# Editing an antibody Fv against a FIMAH domain-containing protein

The target is a FIMAH domain-containing protein from Bacillaceae, and the sequence shown may be just one domain of it.

Target sequence: MQSLVDKFYDKGAIENEEAFNALTIHLTSISHFEDEAARDKVVKHANGFKNLLNHYQSEEWITEEAYDSLMLQANLLIEKWQS

Starting antibody Fv: VH: QVQLVQSGAEVKKPGASVKVSCKASGYTFTKHLISWVRQAPGQGLEWMGVINKRDSTDYAQKLQGRVTMTTDTSTSTAYMELRSLRSDDTAVYYCARLKIQDGGVWGQGTTVTVSS VL: DIQMTQSPSSLSASVGDRVTITCRASEDVLSDLSWYQQKPGKAPKLLIYAASNLATGVPSRFSGSGSGTDFTLTISSLQPEDFATYYCQQMFYGETFGQGTKLEIK

Structure prediction before any mutation:
């Protein structure tokens, strides 16, 4: 997921450094809890990431392509750790 | 120039429902993330929920099951309905299009009074 | 839902004072925290977003710091127009507010 955020930022689909940094911080937190196998924390932080995507979409700080792609990955992650 | 204009004050009895409207004015409404916040007399701000551009909603746990948020793009209007009203639902209800860097646009507030 | 607890609930200060207000989250909210100012009869005004970023048009005497669960709003030299109620709001999961801090003239 971090590689997608990097790619979208590099091609301008994530339009500013503040959005990129915030998304990166969220993904770093998710990765930390994945490494600990902390199911509840992974799901909660993935939902936090989705909330951030909703705000950035509303502000047009990310493109619809970036929103749809990252939202799909976040939902797949939640499904993986809830099951 | 850009405003969110809310419906007028309402007086309700316990057990009733209220539906507050929030109409965009001064621009063509594109569907945005809309937050709803209330403030009881003399109290702090209480987040009620949010509806995103794709009509996905997230509600405060306290209100889950009693609140419904919707949008109507054809009329540039967002709605918040609160059911099974209680006296502690007496508050000013705000809609807001929050913007990250400047706080966005807030409606003028709608006073809802719940009394027997 | 994530609970936000502000300290103090009220504060008296004089023009020119340095003021700090704290906000504690019941769980980690990363840096997803905003600070608002509200004056009576008016909608809240954003001061700080993402814990430390100054909102558009807000004077530089306002600053924010912190991450995780502990956050601070600082006013470096209090002005007459700064007497208001201040709220933190976490933007991580839900969007819950602190209970507010009323800042009054001494």

The site is mostly helical. It includes His26, a stretch from Lys41 to Glu59, a loop bearing Glu60 and Trp61, and then Glu64, Tyr67 and Asp68. Binder residues are marked VH or VL and numbered sequentially along each chain, and unmarked residues are the target's.

All structures and binding effects here are computed, not measured. Each variant is compared with the parent, the best design up to that point.

## VH lysine 31 to asparagine

Predicted engagement of the target intensifies with VH lysine 31 to asparagine. The lysine, in CDR-H1, has no stable contact, whereas the asparagine hydrogen-bonds to Glu60. Nearby, VH Leu33 settles against Ser58 and VH Asn52 gains a hydrogen bond to Tyr67. A short amide may be easier to hold in place here than a long, flexible lysine. This variant becomes the parent.

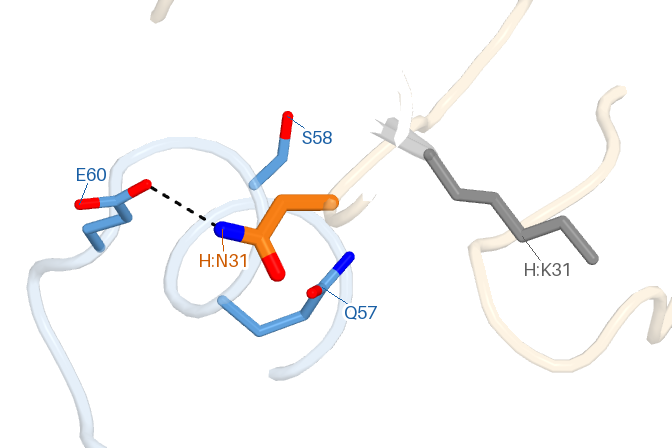
VH lysine 31 (gray, old binder laid onto the new pose) to asparagine (orange), with target Gln57, Ser58 and Glu60 (blue). These views use one predicted model apiece and draw its polar contacts as dashes; a bond that most other predictions lack is treated as absent in the text.

## VH asparagine 31 to proline, arginine 54 to glycine and arginine 97 to lysine

With VH asparagine 31 to proline, arginine 54 to glycine and arginine 97 to lysine, modelled affinity holds about steady. VH Pro31 gives up the bond to Glu60, and VH Gly54 loses salt bridges to Glu64 and Asp68. VH Lys97 keeps a hydrogen bond to Ser58 but drops the one to its backbone, while VH His32 gains contact with that serine. The contacts do not explain why these losses cost so little. The parent stays.

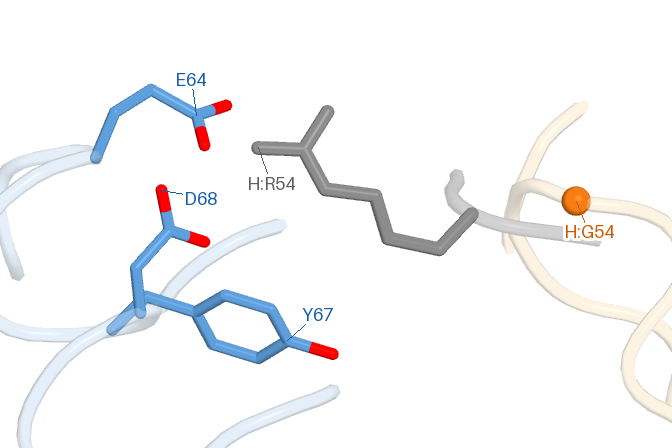
VH arginine 54 to glycine, with target Glu64, Tyr67 and Asp68.

## VL glutamate 95 to tyrosine

Logged VL glutamate 95 to tyrosine. Predicted affinity: worsened. The glutamate, in CDR-L3, hydrogen-bonds to Asn51 and His55. The tyrosine lies against both but bonds only to His55. The backbone bond to Asn51 shifts from VL Met91 to VL Phe92, and VH Leu33 leaves Ser58. In this parent, the added ring contact apparently does not repay the lost bond and the rearrangement. The edit is dropped.

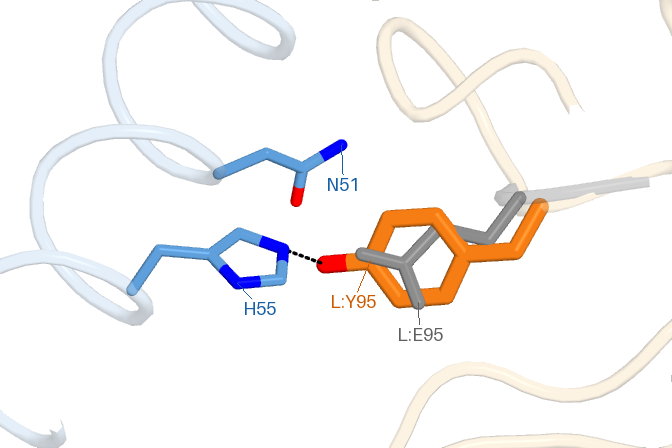
VL glutamate 95 to tyrosine, with target Asn51 and His55.

## VH isoleucine 100 to phenylalanine, VL tyrosine 93 to aspartate and VL glutamate 95 to tyrosine

Computed engagement strengthens when VH isoleucine 100 to phenylalanine joins VL tyrosine 93 to aspartate and VL glutamate 95 to tyrosine. VH Phe100, in CDR-H3, keeps the isoleucine's contacts with His55, Tyr56 and Glu59 but leaves Trp61. VL Asp93 replaces simple contact with Asn47 by a hydrogen bond and adds a salt bridge to Lys44. VL Tyr95 again lies on Asn51 and His55, and new backbone bonds join VH Leu98 to Ser58 and VL Phe92 to Gly48.

Since VL Tyr95 alone is unfavorable, the gain presumably comes from the other edits or from the combination. All three carry forward.

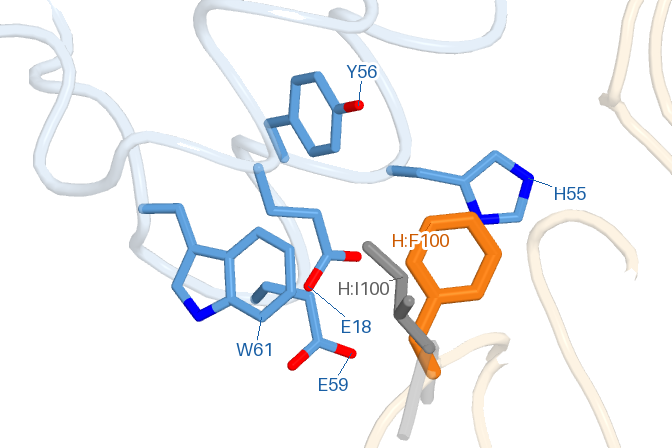
VH isoleucine 100 to phenylalanine, with target Glu18, His55, Tyr56, Glu59 and Trp61.

## VL aspartate 93 to methionine

The binder is modified by VL aspartate 93 to methionine, and its expected affinity is about the same. The salt bridge to Lys44 and the bond to Asn47 give way to contact with Lys44 alone. Methionine may compensate by lying along the lysine's hydrocarbon stem, which suggests that charge is optional here. The parent keeps aspartate.

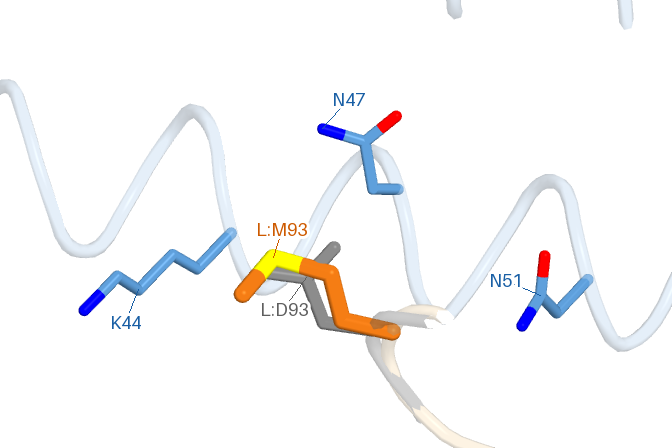
VL aspartate 93 to methionine, with target Lys44, Asn47 and Asn51.

## VL tyrosine 95 to threonine

Logged VL tyrosine 95 to threonine. Modelled affinity: lower. The tyrosine's contacts with Asn51 and His55 disappear, and VH Asn52 no longer rests against Asn54. Threonine is probably too short, since both glutamate and tyrosine reach far enough to hydrogen-bond to His55. Tyrosine stays.

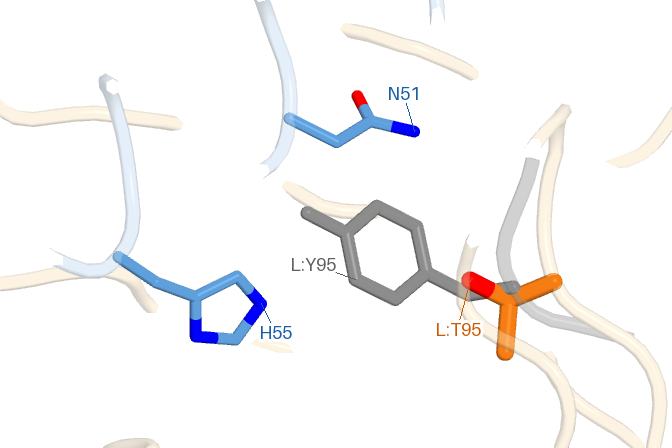
VL tyrosine 95 to threonine, with target Asn51 and His55.

## VH asparagine 52 to glycine

Predicted engagement wanes with VH asparagine 52 to glycine. This CDR-H2 asparagine rests on Asn54 and hydrogen-bonds to both it and Tyr67, and glycine keeps none of this. VH Gln101 also loses its backbone bond to Glu59, and VL Met91 leaves His55. The amide, able to donate and accept hydrogen bonds, seems to steady more than its own loop. The parent is unchanged.

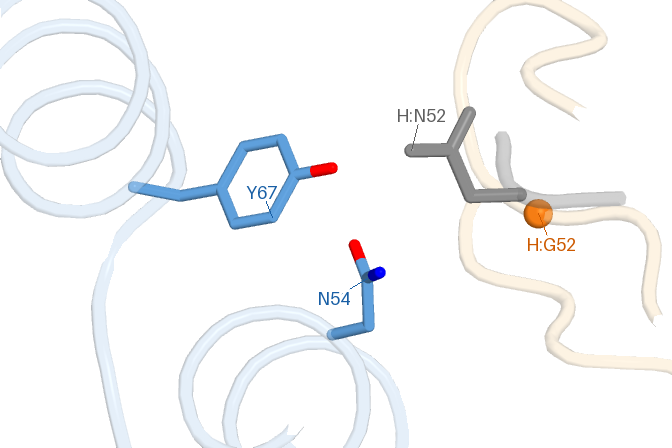
VH asparagine 52 to glycine, with target Asn54 and Tyr67.

## VH lysine 99 to leucine, VL glutamate 27 to tyrosine and VL aspartate 93 to tyrosine

Through VH lysine 99 to leucine, VL glutamate 27 to tyrosine and VL aspartate 93 to tyrosine, computed affinity falls sharply. The variant cannot be placed reliably on the target, so its contacts are unknown. In the parent, VH Lys99 lies against Ser58 and Glu59, and both VL acids form salt bridges with Lys44. Removing both partners of that lysine may be costly, but no single edit can be blamed. None is kept.

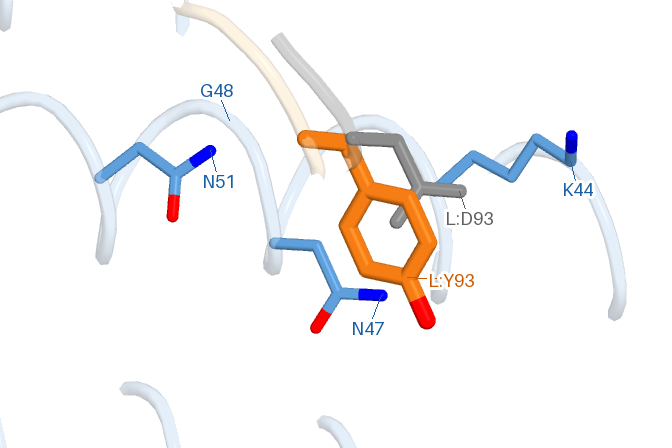
VL aspartate 93 to tyrosine, with the variant laid onto the parent's pose beside target Lys44, Asn47, Gly48 and Asn51.

## VH lysine 53 to arginine

Logged VH lysine 53 to arginine. Expected affinity: reduced. Arginine keeps the lysine's contacts with Gln57 and Tyr67 and adds a salt bridge to Glu64. However, the bond from VH Asn52 to Tyr67 and the backbone bond from VH Gln101 to Glu59 are lost. The bulkier guanidinium group may unsettle more than it gains. Lysine stays.

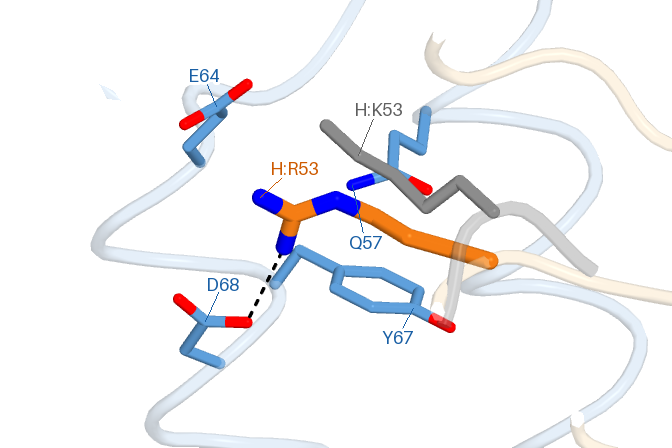
VH lysine 53 to arginine, with target Gln57, Glu64, Tyr67 and Asp68.

## VH phenylalanine 100 to arginine

Modelled engagement weakens greatly with VH phenylalanine 100 to arginine. Contact with His55 and the backbone bond to Glu59 survive, but the side chain no longer lies against Tyr56 or Glu59, and VL Met91 leaves His55. No salt bridge forms despite the nearby acid. This spot appears to favor nonpolar bulk over a complementary charge. The edit is dropped.

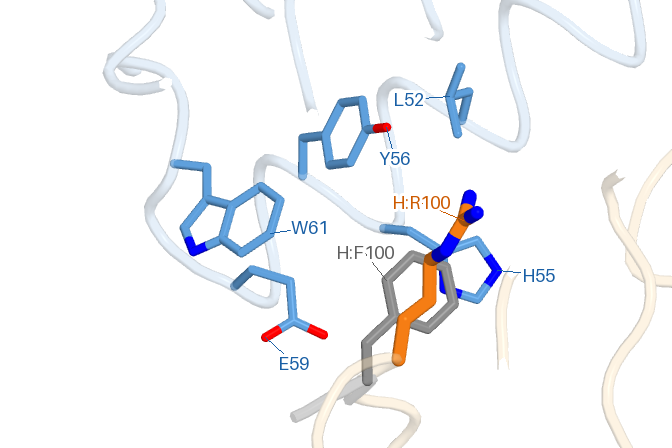
VH phenylalanine 100 to arginine, with target Leu52, His55, Tyr56, Glu59 and Trp61.

## VH asparagine 52 to leucine, VH phenylalanine 100 to isoleucine and VL tyrosine 95 to asparagine

With VH asparagine 52 to leucine, VH phenylalanine 100 to isoleucine and VL tyrosine 95 to asparagine, predicted affinity drops steeply. VH Leu52 still touches Asn54, but its side chain cannot hydrogen-bond. VH Ile100 trades His55 and Tyr56 for Trp61, and VL Asn95 only grazes His55. VH Leu33 and VH Leu98 also leave His55, so uncovering this histidine is a plausible shared cause. The parent stands.

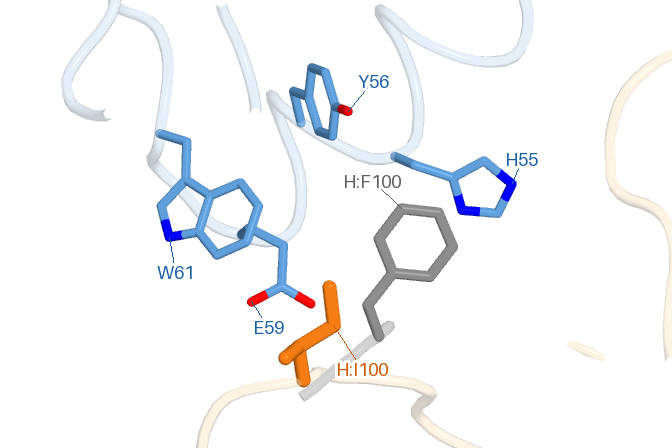
VH phenylalanine 100 to isoleucine, with target His55, Tyr56, Glu59 and Trp61.

## VL leucine 30 to threonine

Logged VL leucine 30 to threonine. Computed affinity: much worse. The CDR-L1 leucine spans His26 and His45, while threonine reaches only His26. VH Lys53 also loses contact with Tyr67. A longer nonpolar side chain likely fills the space between the histidine rings better than a short polar one. Leucine stays.

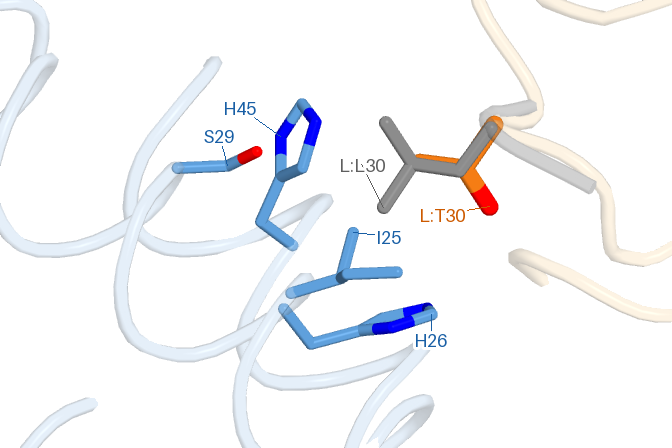
VL leucine 30 to threonine, with target Ile25, His26, Ser29 and His45.

## VH glutamine 101 to serine

Expected engagement persists largely unchanged with VH glutamine 101 to serine. Both residues bond to Glu59 through their backbone. Serine gives up contact with Trp61 and adds a side-chain hydrogen bond to Glu59, apparently an even trade. The parent keeps glutamine.

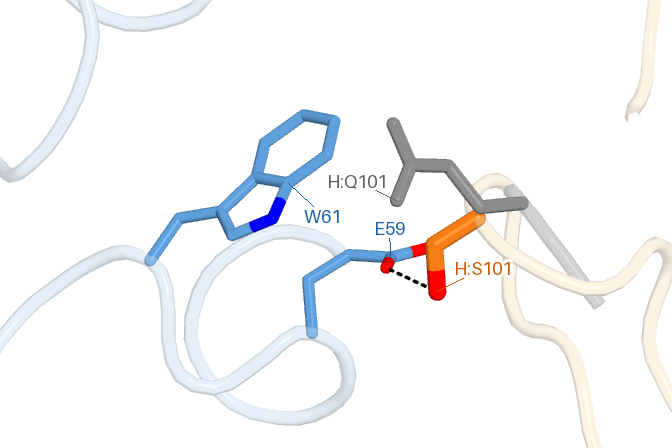
VH glutamine 101 to serine, with target Glu59 and Trp61.

## VH lysine 53 to asparagine, VH phenylalanine 100 to glutamine and VL aspartate 93 to glycine

The edits are VH lysine 53 to asparagine, VH phenylalanine 100 to glutamine and VL aspartate 93 to glycine, and modelled affinity falls a long way. VH Asn53 hydrogen-bonds to Gln57 but leaves Tyr67. VH Gln100 retains only the backbone bond to Glu59. VL Gly93 loses Lys44 and Asn47 and merely brushes Asn51, while VL Met91 loses its hold on Asn51 and His55. The result fits a preference for nonpolar bulk at VH 100, without isolating it. None of the edits is kept.

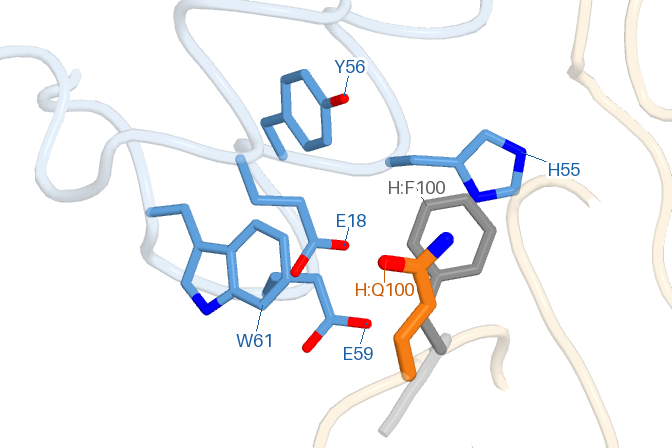
VH phenylalanine 100 to glutamine, with target Glu18, His55, Tyr56, Glu59 and Trp61.

## VL phenylalanine 92 to leucine

Logged VL phenylalanine 92 to leucine. Predicted affinity: improved. Leucine keeps the contacts with Lys44, His45 and Gly48, including the backbone bond to Gly48, but drops the backbone bond to Asn51. VL Glu27 gains a salt bridge to Lys41 and VL Leu30 reaches Ser29, while VL Tyr49 loses its bond to Glu18. The smaller side chain may let neighboring CDR-L1 settle closer. This edit carries forward.

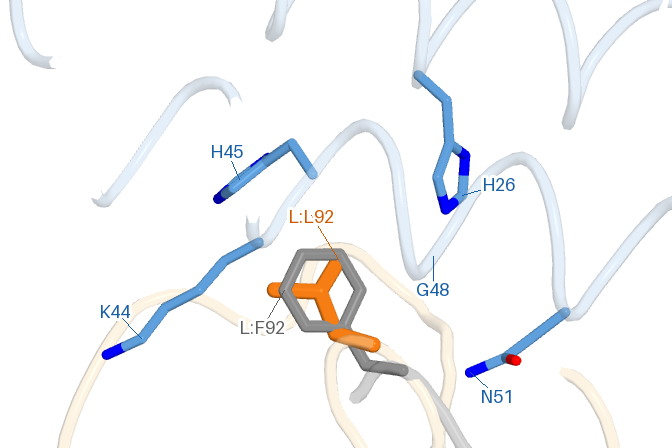
VL phenylalanine 92 to leucine, with target His26, Lys44, His45, Gly48 and Asn51.

## The resulting design

The best design overall carries VH Asn31 and Phe100 with VL Leu92, Asp93 and Tyr95. Its predicted binding is far better than that of the starting Fv, and its interface is modelled with confidence.

Final sequence: VH: QVQLVQSGAEVKKPGASVKVSCKASGYTFTNHLISWVRQAPGQGLEWMGVINKRDSTDYAQKLQGRVTMTTDTSTSTAYMELRSLRSDDTAVYYCARLKFQDGGVWGQGTTVTVSS VL: DIQMTQSPSSLSASVGDRVTITCRASEDVLSDLSWYQQKPGKAPKLLIYAASNLATGVPSRFSGSGSGTDFTLTISSLQPEDFATYYCQQMLDGYTFGQGTKLEIK

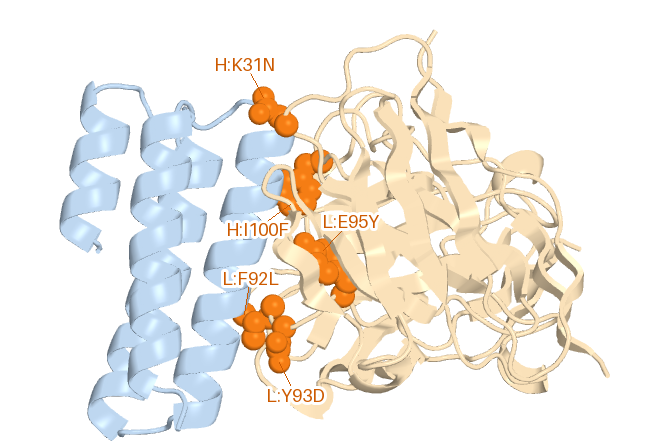
The whole final complex, with the target in pale blue, the binder in pale orange and side chains that differ from the start as orange spheres.

## What this target wants

The predictions favor covering His55 from both chains, with VH Leu33, Leu98 and Phe100 and VL Met91 and Tyr95. VH 100 suits a large nonpolar side chain that also reaches Tyr56. VL 95 needs enough length to hydrogen-bond to His55, and whether tyrosine helps seems to depend on the accompanying edits. Around His26 and His45, leucine is favored at both VL 30 and VL 92.

Among polar positions, the predictions favor asparagine at VH 52 to link Asn54 and Tyr67, lysine over arginine at VH 53, and asparagine over lysine at VH 31. Keeping an acid near Lys44 looks prudent, though VL 93 tolerates methionine while VL Glu27 is present. VH 101 accepts glutamine or serine.

They disfavor arginine at VH 100, glycine at VH 52, short polar side chains at VL 30 and VL 95, and adding a salt bridge at the expense of neighboring hydrogen bonds.